# Fitting a minibinder to a YolD-like protein

A loop proline marked the binding site on the target, a YolD-like family protein from Bacillaceae. The second and third helices of a 63-residue minibinder both rested against it, and the third also lay across a hydrophobic patch bordered by acidic residues. All structures and binding effects described here were computed rather than measured, and may be mistaken.

Target sequence: MAIRDRGKIKWAAAYLQPEQAKMQRDLWLDTERIRKPIIDEHQAEEFDLRIIYSMEYNHSVKLTVWDDGFIHDINGRVHYVDPITHKLHIEVKPGEFERVAFDSVVGVKVVD

Starting binder sequence: QSLARLIRFLREAGRSPGKPSPRLFRQALEYFEEIIRSGASPREKREAYRMIYLFYRRYYRAQ

Predicted complex (target, then binder):
């Protein structure tokens, strides 16, 4: 039943409280999430070799990263490899680093 | 033991197809740490980073 309070028509979506609005946004984000792209063994090897090539010649890379259902790009140079936490440390600006999990990388392009 | 031998070990371990044993992986990490803690040049340390990355990826990629 729509309840009119002080002359207003109550619409469930239009009158969501902050907590309910967050829940609706989270539900919408869940519908937009994609499964992690499957990279076959040859593609994965090629991407890893591109990373290693960029480290050898100090080229920048554009990494396509899947994180919690969404894809975004990280551009920079591979500064450090942490084999314990399994993270690449990418210098995106002088002195500024992004930490990228090895398994989150779904694309690599070397930028000369 | 020479640094070149440790780097060669890491390179060979990373080139092998299939999963190395947990023992082999631990050995590779020990050699990697030795290189990083040594007086090796920045270029040699960067090669160790490249090799340990490739070794890890080939060991764990099937996931």
């Amino acid at each position: 039943m729509a309840i009119r309070d002080r002359g207003k028509i109550k619409w469930a979506a239009a009158y969501l409280q902050p907590e309910q609005a967050k829940m609706q946004r989270d539900l919408w984000l869940d519908t937009e999430r994609i499964r992690k792209p499957i990279i076959d063994e040859h593609q994965a090897e090629e991407f890893d070799l591109r990373i290693i090539y960029s480290m050898e010649y100090n080229h920048s890379v554009k990494l396509t990263v899947w994180d919690d259902g969404f894809i975004h790009d990280i551009n920079g140079r591979v500064h450090y490899v942490d084999p314990i936490t399994h993270k690449l440390h990418i210098e995106v600006k002088p002195g500024e680093f992004e930490r990228v999990a090895f398994d989150s990388v779904v694309g690599v392009k070397v930028v000369d | 033991q020479s640094l070149a031998r440790l780097i060669r070990f890491l390179r060979e371990a990373g080139r092998s197809p299939g999963k190395p044993s947990p023992r082999l992986f631990r050995q590779a990490l020990e050699y990697f740490e030795e290189i990083i803690r040594s007086g090796a040049s920045p270029r040699e340390k960067r090669e160790a980073y490249r090799m340990i990355y490739l070794f890890y990826r080939r060991y764990y990629r099937a996931q």

## Trial 1: Y49L and R61Y

Binder Y49, on helix 3, lay against target Y80 and V81, while binder R61 formed salt bridges with target E45 and D48. In the prediction, the Y49L and R61Y variant seemed to bind far less strongly than the starting design and was dropped. No reliable complex emerged. Lost ring packing or lost charge pairing could have been responsible.

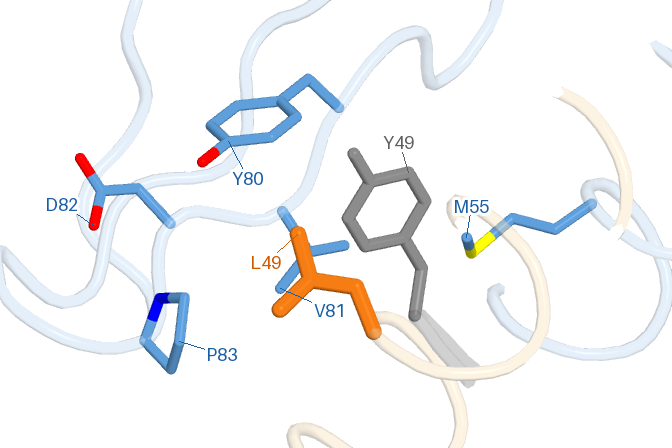
Y49L laid onto the earlier pose, with the old side chain gray, the new one orange and target residues, including Y80 and V81, blue. The close-ups each come from a single predicted structure, whose polar contacts are dashed; some don't hold up in repeat predictions, and the text doesn't count them.

## Trial 2: R50K

Binder R50 touched target I52, M55 and E56. Relative to the starting design, R50K lowered predicted affinity and was set aside. Lysine paired with target E56 but left M55, and binder E47 came near the like-charged target E56. These changes, with polar contacts lost elsewhere, probably outweighed the new salt bridge.

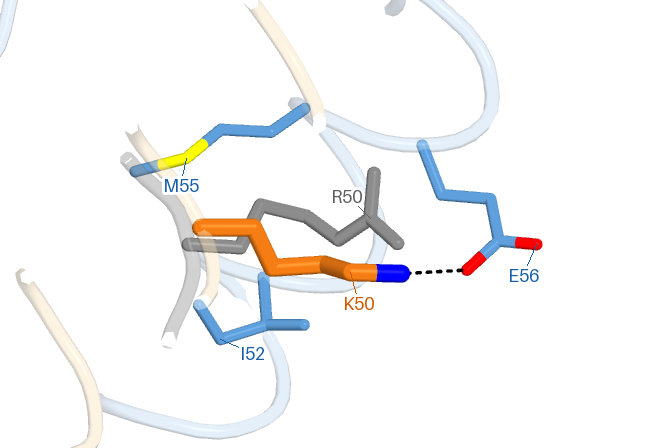
R50K beside target I52, M55 and E56.

## Trial 3: Y56W

Binder Y56 lay against target H86 and F102 and hydrogen-bonded to the histidine. On this prediction, Y56W would make binding far weaker, so tyrosine stayed. The variant could not be placed reliably, perhaps because this design did not accommodate the larger ring.

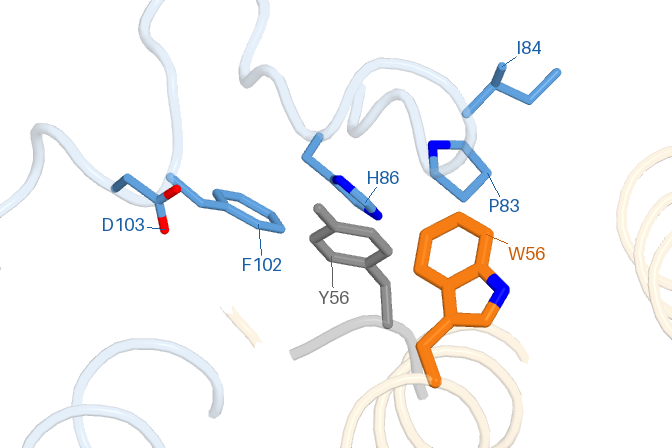
Y56W near target P83, H86 and F102.

## Trial 4: L54Q

Binder L54 only grazed target E45, D48 and I52. The modelled L54Q variant seemed to bind much less strongly and was discarded. Its position on the target was uncertain, and such marginal contacts did not explain so large a loss.

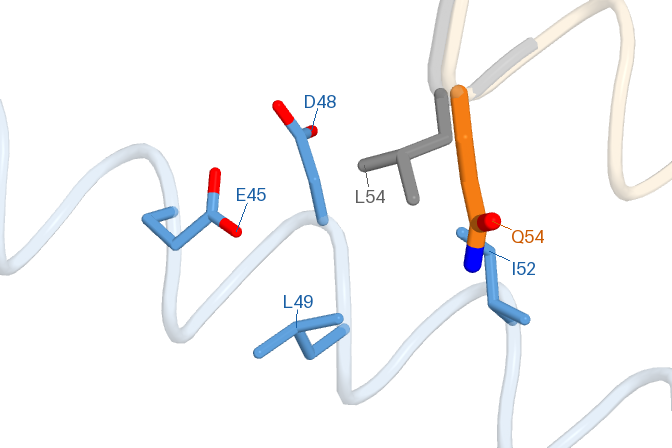
L54Q superimposed on the earlier pose, near target E45, D48 and I52.

## Trial 5: P42E

Binder P42, early in helix 3, had no persistent contact with the target. Against the starting design, P42E sharply lowered computed affinity and was rejected. No dependable binding mode was found. Proline often suits the first turn of a helix, so the cause may have lain in the binder's own shape.

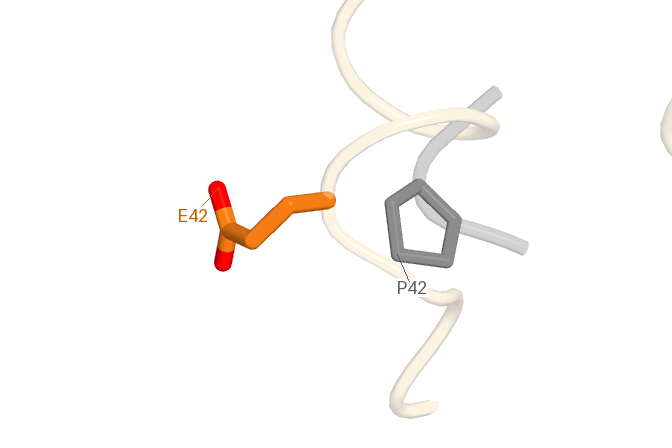
P42E, with no target residue close enough to be drawn.

## Trial 6: Y53I

Binder Y53 sat among target I51, V81, L88 and F102 and hydrogen-bonded to target D48. As modelled, Y53I would weaken binding greatly, and it was not kept. The prediction settled on no clear complex. Isoleucine, although hydrophobic, probably lacked the reach to fill this patch, and it had no hydroxyl to offer the aspartate.

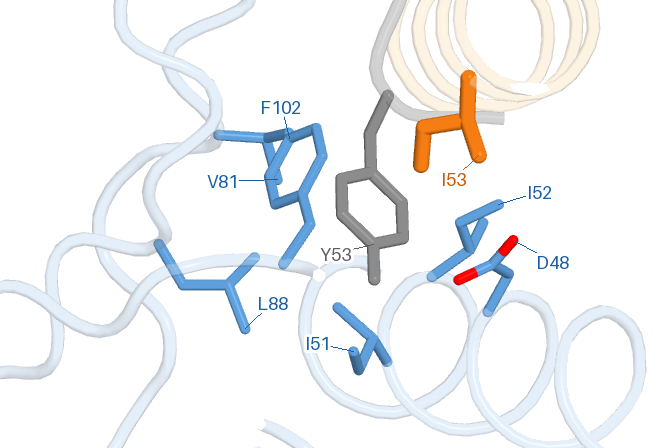
Y53I among target D48, I51, V81, L88 and F102.

## Trial 7: Y49I

Y49I replaced the binder ring resting on target Y80 and V81. The variant was predicted to bind far less strongly than the starting design, which remained the best design so far. No trustworthy pose resulted. Together with trial 1, this suggested that branched hydrocarbon side chains suited this spot poorly.

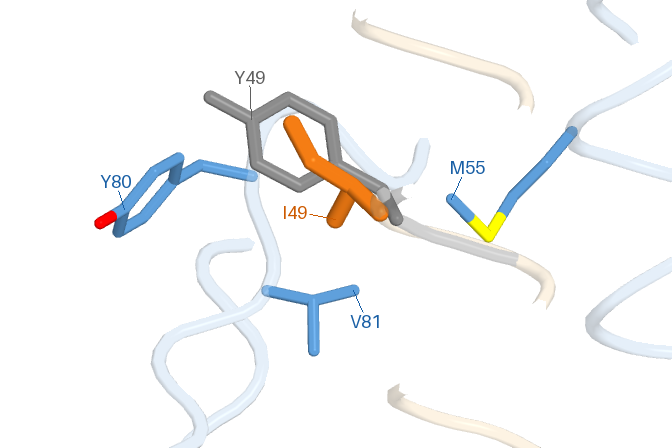
Y49I overlaid on the earlier pose, beside target M55, Y80 and V81.

## Trial 8: Y49N

Y49N exchanged the same tyrosine, against target Y80 and V81, for asparagine. The mutation raised predicted affinity and was carried forward. Binder N49 kept both neighbours and added a hydrogen bond to the backbone of target V81, while binder F32 and I36 now reached target Y80. A short amide can pair with the exposed backbone of a strand, and its smaller size may have let helix 2 approach.

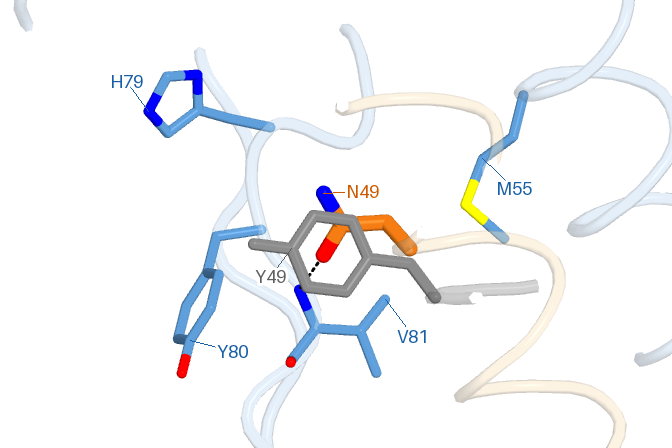
Y49N beside target H79, Y80 and V81.

## Trial 9: F32H and Y56W

Binder F32, on helix 2, touched target Y80 and P83, and binder Y56 still met target H86 and F102. On this prediction, F32H with Y56W would make binding stronger, and both were retained.

Binder H32 kept contact with target Y80. Binder W56 lacked the tyrosine's hydrogen bond but spread onto target V81 and P83, and binder N49 gained a bond to the backbone of target H79. Broader packing may have helped, although neither mutation could be credited alone. Given trial 3, tryptophan's effect apparently depended on binder N49, H32 or both.

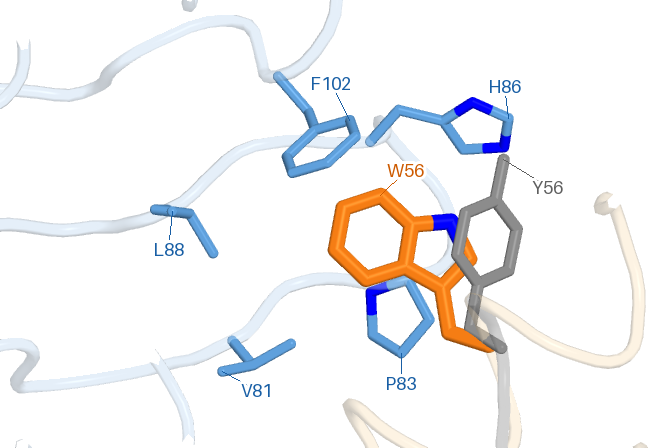
Y56W among target V81, P83, H86 and F102.

## Trial 10: F55L

Binder F55, on helix 3, made no lasting contact with the target. With the best design so far as the baseline, F55L greatly raised predicted affinity and was adopted. Leucine made no lasting contact either, but binder L29 now reached target I84, and binder W56 hydrogen-bonded to target H86. The effect was presumably indirect, perhaps through a change in how the binder's helices fitted together.

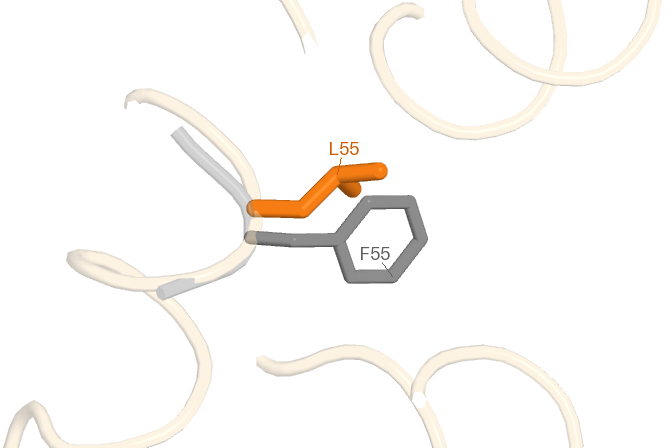
F55L, with no target residue near enough to appear.

## Trial 11: L29M

Binder L29 rested on target P83 and I84. The modelled L29M variant seemed to bind about as strongly as the best design so far, so leucine stayed. Methionine touched only the proline, while binder E33 gained a hydrogen bond to target Y80, possibly an even trade.

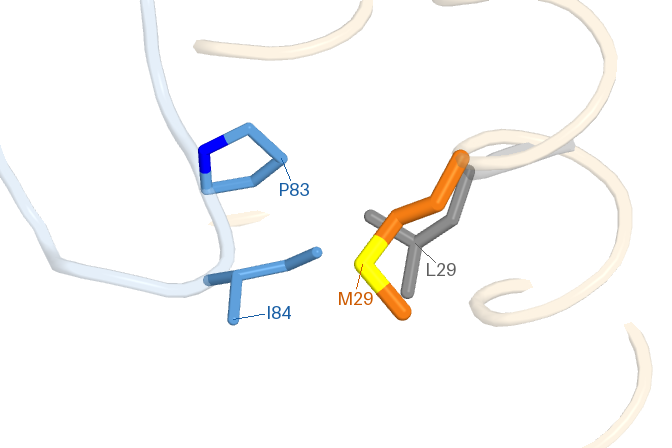
L29M beside target P83 and I84.

## Trial 12: E33M and R50K

Binder E33 merely brushed target Y80, whereas binder R50 lay along target I52, M55 and E56. As computed, E33M with R50K would make binding far weaker, and neither was kept. No convincing bound structure emerged. R50K had been unfavorable alone and may have contributed again, but the two effects could not be separated.

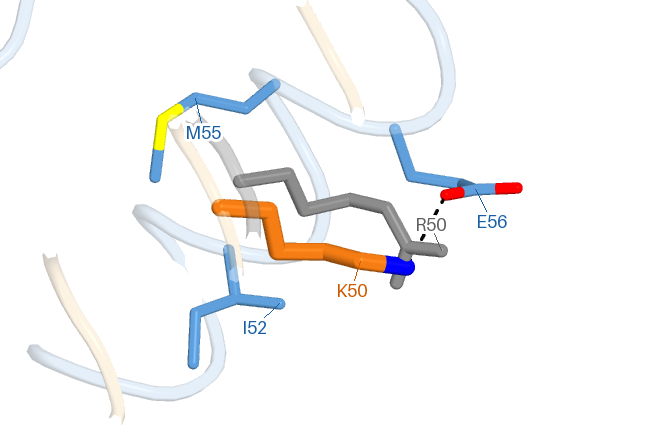
R50K near target I52, M55 and E56.

## Trial 13: N49Y

N49Y restored the original tyrosine where binder N49 hydrogen-bonded to the backbone of target H79 and V81. In the prediction, this variant seemed to bind far less strongly, and asparagine stayed. The binder no longer had a well-defined pose. Since the starting design had accommodated tyrosine, the altered interface had probably come to depend on the amide or its small size.

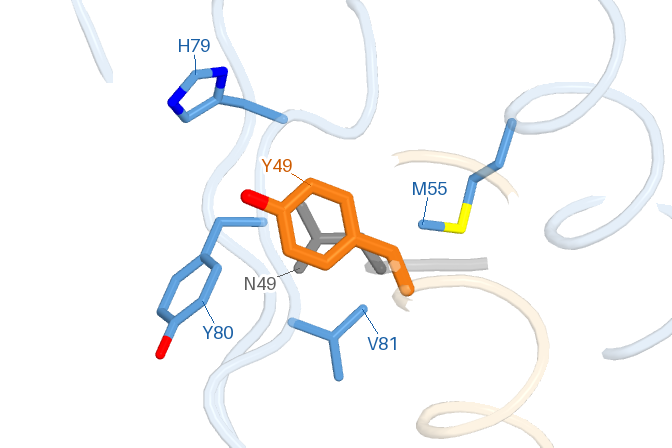
N49Y beside target H79, Y80 and V81.

## Trial 14: L29F and Y60R

Binder L29 touched target P83 and I84, and binder Y60 leaned on target H86. Together, L29F and Y60R lowered predicted affinity and were dropped. Binder F29 kept the loop contacts, while binder R60 paired with target D48 and touched F102. However, binder I52 left target P83, binder W56 lost its hydrogen bond, and binder R57 left target F102. These losses may have outweighed the gains, though neither mutation could be singled out.

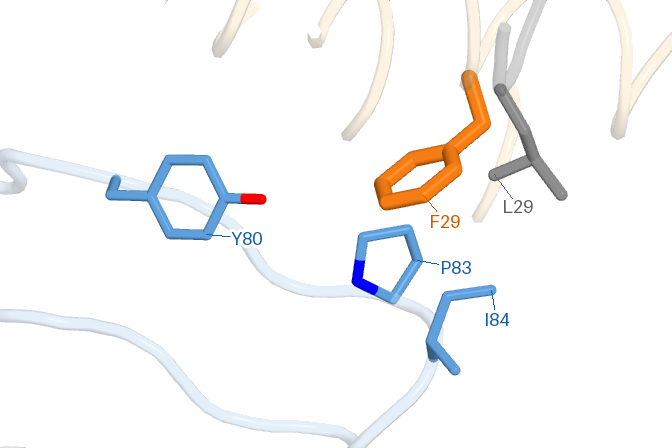
L29F near target Y80, P83 and I84.

## Trial 15: N49S

N49S shortened the binder side chain that bridged the backbone of target H79 and V81. On this prediction, it would make binding much weaker, and it was rejected. Serine kept the bond to target V81 but not to H79, and binder L29 lost touch with target I84. Being small and polar was apparently insufficient, probably because a hydroxyl could not span the strand as the amide did.

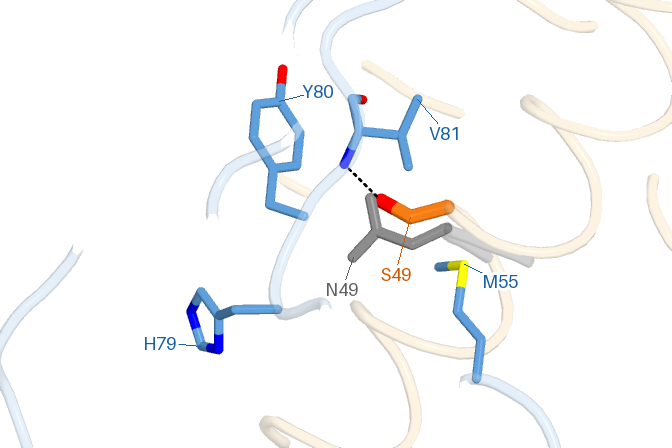
N49S alongside target H79, Y80 and V81.

## Trial 16: R57F

Binder R57 formed a salt bridge with target D48 and lay against target F102. Relative to the best design so far, R57F lowered computed affinity and was not retained. The ring touched target E45 and D48 but left F102, and binder W56 and Y60 also lost contacts. A nonpolar ring probably suited this acidic edge less well than arginine, which supplied both charge and packing.

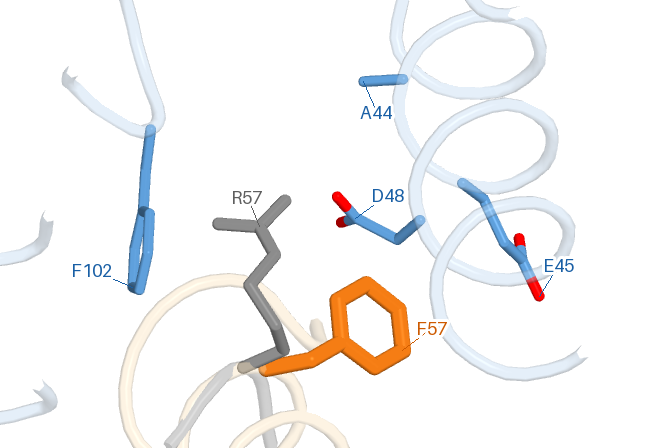
R57F near target E45, D48 and F102.

## The final design

The best design overall came from trial 10 and carried F32H, Y49N, F55L and Y56W. It was predicted to bind far more strongly than the starting design, with a confidently modelled interface.

Final binder sequence: QSLARLIRFLREAGRSPGKPSPRLFRQALEYHEEIIRSGASPREKREANRMIYLLWRRYYRAQ

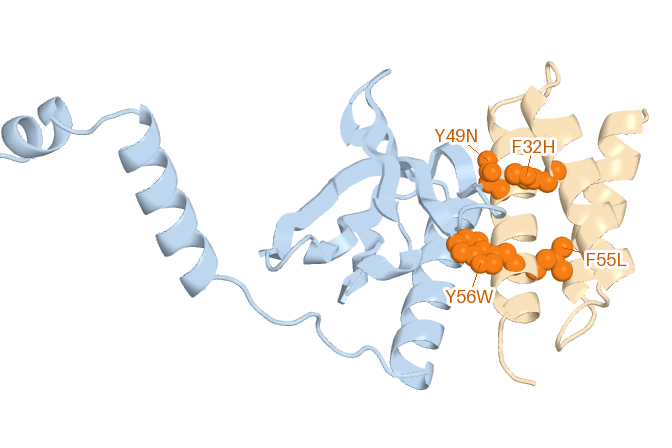
The whole final complex, with the target pale blue, the binder pale orange and side chains that differ from the start as orange spheres.

## What this target wants from a binder

The predictions favored an interface carried by helix 3. At binder position 49, they preferred asparagine, which bonded to the backbone of target H79 and V81. At position 53, they favored tyrosine, covering the hydrophobic patch while bonding to target D48. Tryptophan at 56 suited target V81, H86 and F102, but was favored only in designs containing binder N49 and H32.

Around this core, the predictions favored arginine at binder positions 50 and 57, where packing surfaces adjoined acidic residues. Leucine or methionine at 29 served against target P83, and leucine was preferred to phenylalanine at 55, outside the direct contacts.

They argued against leucine, isoleucine, serine or tyrosine at binder position 49, although leucine was tried only in a pair. They also disfavored lysine at 50, isoleucine at 53 and phenylalanine at 57. Binder P42 and L54 appeared best left alone, since P42E and L54Q were predicted to be very costly even though the original residues scarcely met the target, if at all.